The binder covered a surface of the ubiquitin-like domain-containing protein from Lymnaea stagnalis made of a short helical stretch, neighbouring strands and several loops, some rich in acidic residues. It was a 119-residue nanobody, numbered here sequentially along the chain rather than by an antibody scheme. All structures and binding outcomes were computed, and none came from an experiment.

Target sequence: MTSHEGDADGIEVKIIFPQEEHKKLEVVNITDVNGDDITVEEVKRQLLLTRNILNYQQYEMLGGDESNCEILNDTSLITNYSMYLIPSTGYLTFQLKDSVSKT

Starting nanobody: QVQLQESGGGLVQAGGSLRLSCAASGSSGRNLASGWYRQAPGKLRELVAAIDFLGRIKYADSVKGRFTISRDNAKNTVYLQMNSLKAEDTAVYYCNALYLESRRFVDYWGQGTQVTVSS

The two are predicted to dock like this:
């Protein structure tokens, strides 16, 4: 890989955004603005902003694979969930929090 | 800035064992996770095993119970112990490492090492 043309910022992650039905490969740039590790909540905010979703706090972010899906804790560091950030180990998705989804 | 060097591949008879190593050099960030992937001719690259900095481990179902991933942080090296090898394990094996460098995530790949299992 040459640094002139293959110097991609970010990582490839499969994501299913709200109101979308298909996983999409995204190259995401997640910025740690404070020099501390970034939280799940901040990653959720950054990702949902790419879809112009500003009410990000109404959603849970989940990490999934072929067998399992887990809710990622908003106050945890995203680095605790590194398995969902490496190639082919899973995907990220979103669902409304139970307190918002009243049916 | 990180270079990954794989070693330990080769030709082995079915039922045999191999140990792959992936040594990282040139690190300037935090290694968050490392993994082994494989690609056989005409197939997509697939995850074999991964380990993160907290010691969490994931295996592909096809290798569970036969392969073991481990890490030596002092040597910046990740290992894949492959036991009870089968013909379907024949592939090029690649190492991948996820880093947090400065303020961004980035990953690195090794060049690959061939594993061939003969019957």
């Amino acid at each position: 890989m040459t640094s002139h043309e293959g110097d991609a910022d970010g990582i490839e992650v499969k994501i299913i955004f709200p109101q979308e039905e298909h996983k999409k490969l995204e190259v995401v740039n997640i910025t740690d603005v404070n020099g501390d590790d970034i939280t799940v909540e901040e990653v959720k905010r950054q990702l949902l902003l790419t879809r112009n979703i500003l009410n990000y706090q109404q959603y849970e972010m989940l990490g999934g694979d072929e067998s399992n899906c887990e809710i990622l804790n908003d106050t945890s560091l995203i680095t605790n969930y590194s398995m969902y950030l490496i190639p082919s180990t899973g995907y990220l998705t979103f669902q409304l929090k139970d307190s918002v989804s009243k049916t | 800035q990180v270079q990954l060097q794989e070693s330990g591949g080769g030709l082995v008879q079915a039922g045999g064992s191999l140990r792959l190593s992936c040594a990282a050099s040139g690190s300037s960030g935090r290694n968050l996770a490392s993994g082994w992937y494989r690609q056989a001719p005409g197939k997509l690259r697939e995850l074999v095993a991964a380990i993160d900095f907290l010691g969490r481990i994931k295996y592909a179902d096809s290798v569970k119970g036969r392969f073991t991933i481990s890490r030596d942080n002092a040597k910046n090296t990740v290992y894949l112990q492959m036991n009870s090898l089968k013909a379907e394990d024949t592939a090029v094996y690649y190492c991948n490492a996820l880093y947090l460098e400065s303020r961004r995530f980035v990953d690195y790949w090794g060049q690959g090492t061939q594993v061939t299992v003969s019957s």

Each design was made from the best design so far and compared with it. All edits were to the nanobody.

Design 1 made the edit R103→N in CDR3, where the arginine had only grazed the target's I30, T31 and D32. This was predicted to weaken binding greatly, and the edit was dropped. No reliable bound arrangement emerged, a loss that such light contacts did not explain.

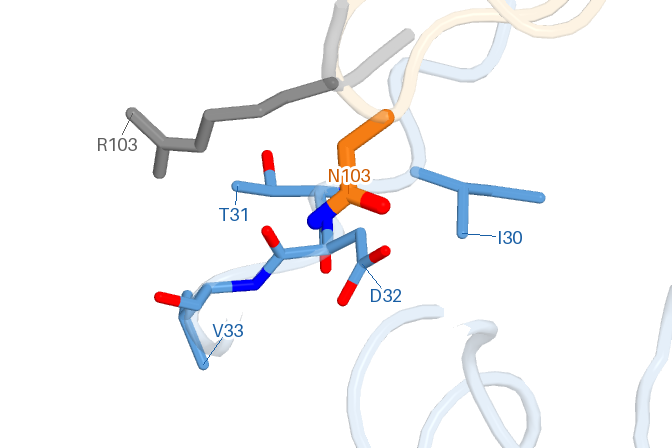
R103→N on the earlier design's pose near target I30, T31 and D32, with the old side chain gray, the new one orange and target residues blue. Dashes in these pictures mark polar contacts in a single prediction; only those that persist from model to model count as bonds in the text.

Design 2 combined L54→F/R56→I in CDR2. L54 had rested against the target's N80, and R56 had hydrogen-bonded to that residue's backbone. Predicted binding fell sharply, and neither edit was kept. The complex could not be placed with confidence, perhaps because extra hydrophobic bulk suited this polar edge poorly.

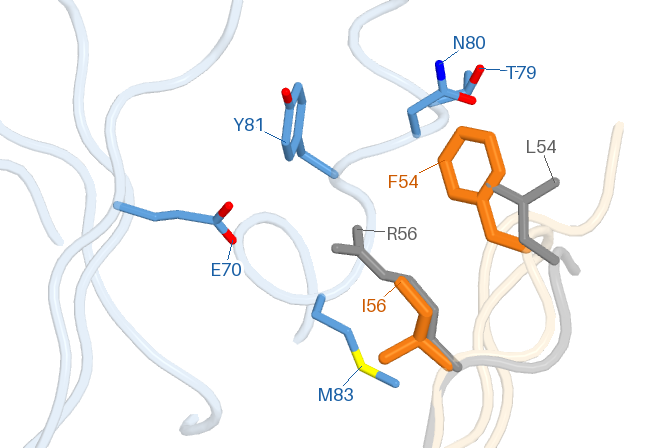
L54→F/R56→I on the earlier design's pose, near target N80 and M83.

Design 3 carried L32→G/A33→D in CDR1 and A50→N in CDR2. The old residues had lain against the target's T79, I86 and M83, respectively. Together the edits were predicted to weaken binding severely and were discarded. No dependable pose was found. Removing a leucine while putting polar groups against hydrophobic side chains probably spoiled the packing, though no single edit could be blamed.

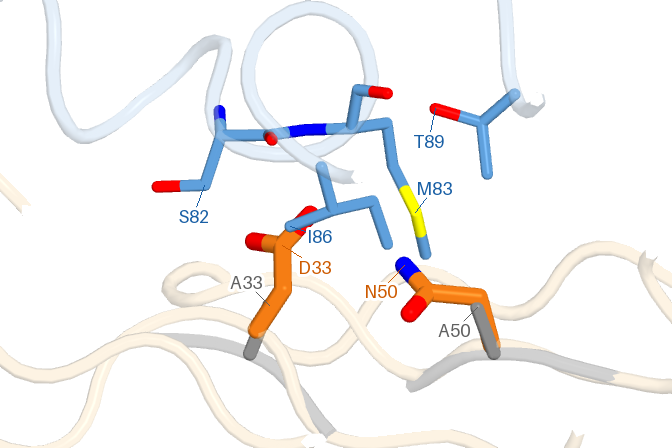
A33→D/A50→N on the earlier design's pose, near target M83 and I86.

Design 4 tested F105→W in CDR3, where phenylalanine had nestled among the target's I11, I30, I78, T79 and L85. A large loss of binding was predicted, so phenylalanine stayed. The variant had no trustworthy pose, suggesting that this mostly hydrophobic pocket was selective about shape and could not take the larger indole.

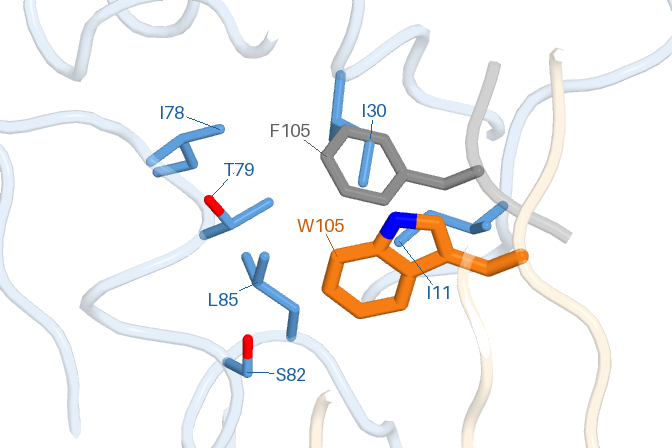
F105→W among target I11, I30, I78, T79 and L85.

Design 5 introduced V106→I at a CDR3 residue that had brushed the target's I11. The edit was predicted to strengthen binding, and this became the best design so far. Isoleucine itself touched G10 and I11 only lightly. Elsewhere, the binder's R103 gained packing against the target's D32, F105 formed a backbone hydrogen bond with I30, and D107 bonded to the backbone of E12. The extra methylene may have helped seat the loop.

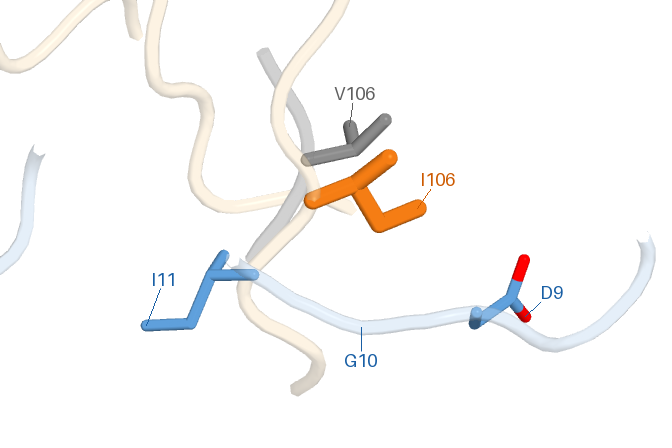
V106→I beside target G10 and I11.

Design 6 made R104→L, replacing a CDR3 arginine that had packed against the target's D9 and formed a salt bridge with it. Binding was predicted to weaken markedly, and the edit was rejected. No credible pose remained. A neutral, hydrophobic side chain was probably a poor partner for this acidic loop.

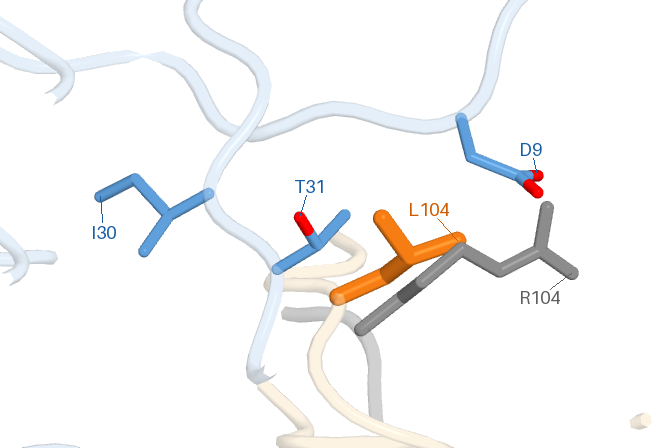
R104→L on the earlier design's pose, near target D9.

Design 7 changed CDR3 with S102→G/R104→K/F105→I. S102 had made no lasting contact, R104 had paired with the target's D9, and F105 had filled the pocket while bonding to the backbone of I30. The set was predicted to weaken binding greatly and was not kept. The pose was uncertain. Lysine preserved the charge, so losing the aromatic ring was a plausible cause, as was added flexibility from glycine.

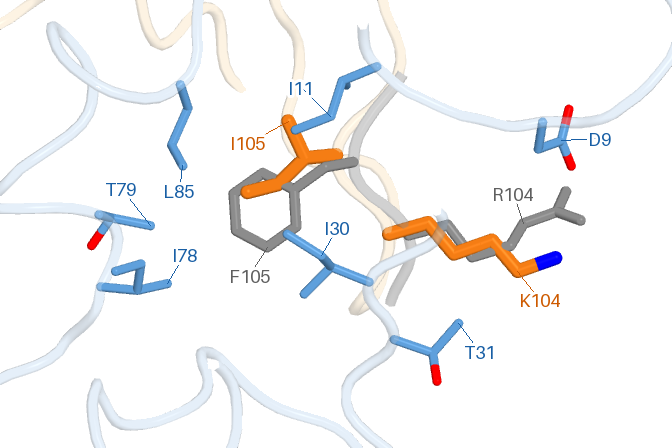
R104→K/F105→I on the earlier design's pose, near target D9, I11, I30 and L85.

Design 8 joined R30→Y in CDR1 to R103→K/R104→N. R30 had skimmed the target's T79, R103 had contacted D32 and the backbone of V33, and R104 had paired with D9. The prediction was much weaker binding, and the edits were set aside. No convincing complex formed, possibly because the binder had lost positive charge facing an acidic surface.

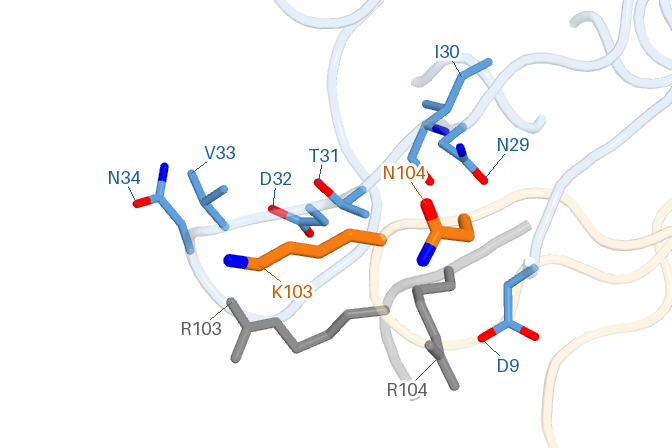
R103→K/R104→N on the earlier design's pose, near target D9, D32 and V33.

Design 9 spanned all three CDRs with R30→Y/D52→Y/L100→T. R30 had lightly touched the target's T79, D52 had lain against M83, and L100 had lacked a regular partner. These edits were predicted to weaken binding substantially, and none was retained. With no reliable pose, crowding of M83 by tyrosine was only one possible explanation.

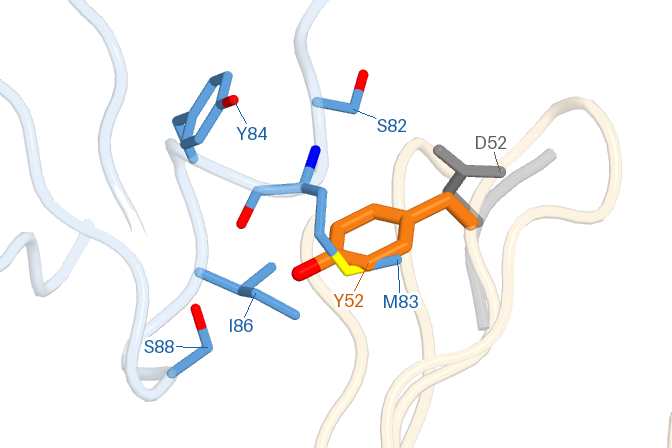
D52→Y on the earlier design's pose, near target S82 and M83.

Design 10 paired A50→P/F53→Y in CDR2, where the old residues had met the target's M83 and T79, respectively. Predicted binding dropped steeply, and the pair was abandoned. The binder found no well-defined position. Proline may have distorted the strand leading into CDR2, although the tyrosine's effect could not be separated.

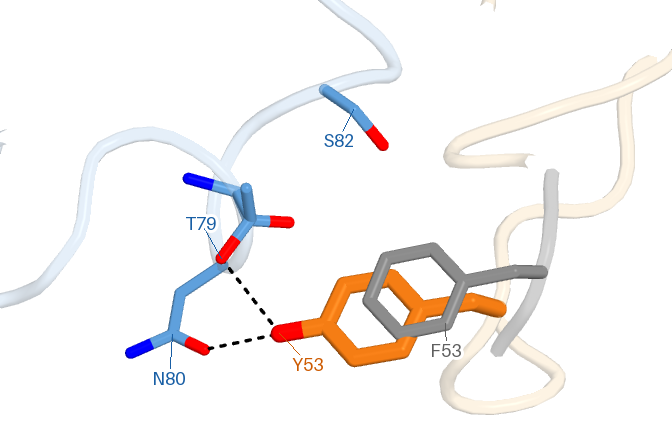
F53→Y beside target T79, N80 and S82.

Design 11 combined F53→H/D107→Q. F53 had rested on the target's T79. D107, in CDR3, had packed against I11 and bonded to the backbones of G10 and E12, with its negative charge close to that of E12. The pair was predicted to strengthen binding and gave the new best design so far. H53 kept the T79 packing and added hydrogen bonds to that residue's backbone and to S82. Q107 made a backbone hydrogen bond with A8 and met P87. The binder's R30 also gained a salt bridge with the target's D36, while R103 lost hold of D32. A ring able to hydrogen-bond and relief of charge repulsion could both have helped.

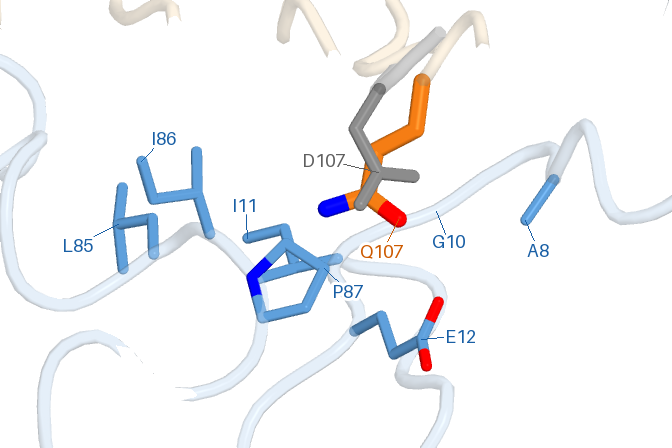
D107→Q near target A8, G10, E12 and P87.

Design 12 carried L54→N/L100→Y, replacing leucines that had packed against the target's N80 and D36, respectively. Binding was predicted to stay about the same, so the edits were not adopted. N54 only grazed T79 and N80, whereas Y100 packed against D32 and hydrogen-bonded to it. The binder's R104 lost its salt bridge with D9. Gains and losses apparently balanced, implying that this bridge was not indispensable.

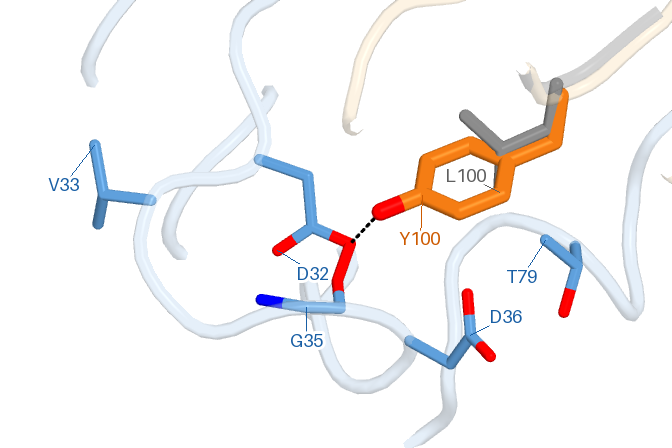
L100→Y near target D32 and D36.

Design 13 made S34→T in CDR1 and R103→H/Y108→V in CDR3. S34 and Y108 had brushed the target's I86 and D7, respectively, and R103 had rested on V33. Predicted binding was essentially unchanged, and the best design so far stood. T34 and V108 had no persistent contacts, and H103 lightly touched T31, V33 and G35. These positions seemed to tolerate some variation in this background.

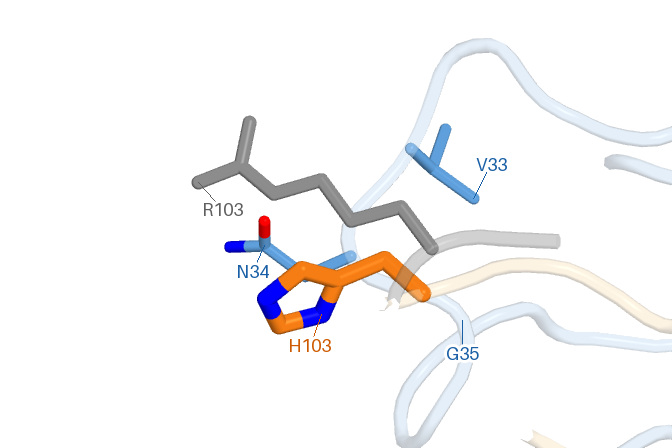
R103→H beside target V33, N34 and G35.

Design 14 tested R103→Y/R104→K, at residues that had packed against the target's V33 and formed a salt bridge with D9, respectively. The edits were predicted neither to strengthen nor to weaken binding appreciably, and were left out. Y103 lay along D32, N34 and G35 and made a backbone hydrogen bond with D32. K104 lost the bridge and only skimmed I30. The tyrosine's packing may have compensated, with lysine still supplying positive charge.

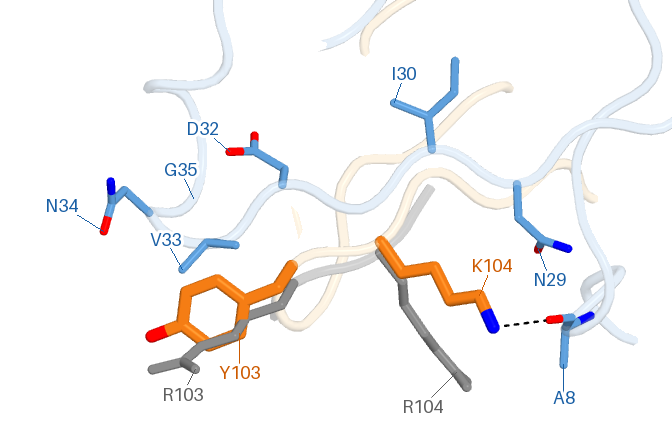
R103→Y/R104→K near target I30, D32, N34 and G35.

Design 15 brought together D52→R/S102→Y/R104→E. D52 had lain against the target's M83, S102 had grazed G35, and R104 had paired with D9. The combination was predicted to weaken binding drastically and was dropped. No stable placement was found. Glutamate probably repelled D9, and arginine may have crowded M83.

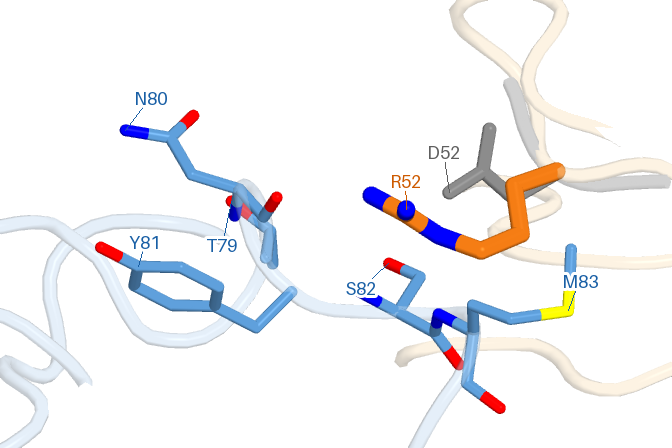
D52→R on the earlier design's pose, near target S82 and M83.

Design 16 introduced N31→L/A33→V/R56→N. N31, in CDR1, had made no consistent contact, A33 had packed against the target's I86, and R56 had by then formed a salt bridge with E70. The edits were predicted to strengthen binding and were kept. L31 still had no regular partner, V33 reached S82 as well as I86, and N56 only brushed M83. The binder's R30 switched its salt bridge from the target's D36 to D37, and R103 regained its backbone bond with D32. Fuller packing by valine was a plausible contributor, but its effect was not isolated.

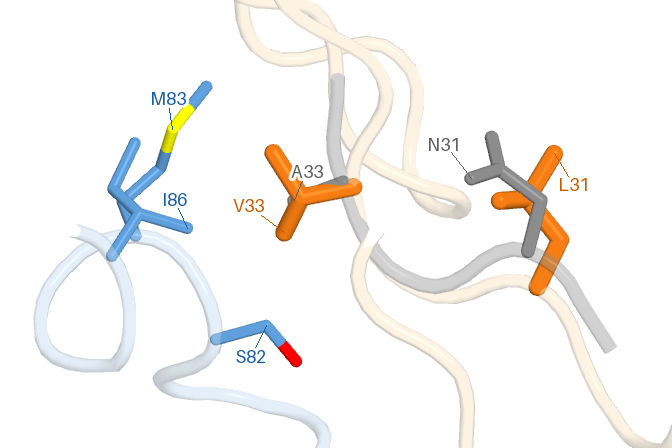
N31→L/A33→V, with target S82, M83 and I86.

Design 16 was the best overall, carrying N31→L/A33→V/F53→H/R56→N/V106→I/D107→Q. It was predicted to bind far more strongly than the starting nanobody, with moderate confidence in the modelled interface.

Final nanobody: QVQLQESGGGLVQAGGSLRLSCAASGSSGRLLVSGWYRQAPGKLRELVAAIDHLGNIKYADSVKGRFTISRDNAKNTVYLQMNSLKAEDTAVYYCNALYLESRRFIQYWGQGTQVTVSS

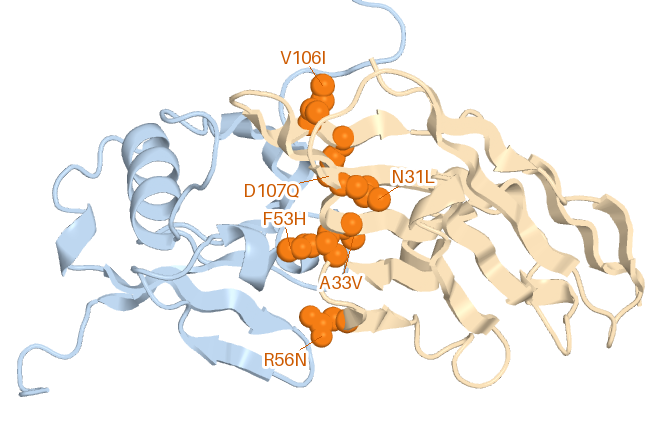
The whole final complex, with the target pale blue, the binder pale orange and side chains that differ from the start as orange spheres.

The predictions favored a hydrophobic core with polar, partly positive edges. At the core, binder F105 fitted among the target's I11, I30, I38, I78 and L85, supported by L98 and with isoleucine next to it at 106. Binder Y37 and W109 covered the target's P87. Along the helical stretch, the favored design had compact residues at 33 and 50 against I86 and M83, and a hydrogen-bonding histidine at 53 against T79. Toward the acidic residues, it had arginine at 30 near D37, a positive side chain at 104 near D9 and neutral glutamine at 107 near E12.

The clearest edits to avoid, each predicted to weaken binding on its own, were tryptophan at binder position 105, leucine at 104 and asparagine at 103. Bulky residues at 52, proline or asparagine at 50, and acidic residues at 33 or 104 were also disfavored, though only in combination with other edits.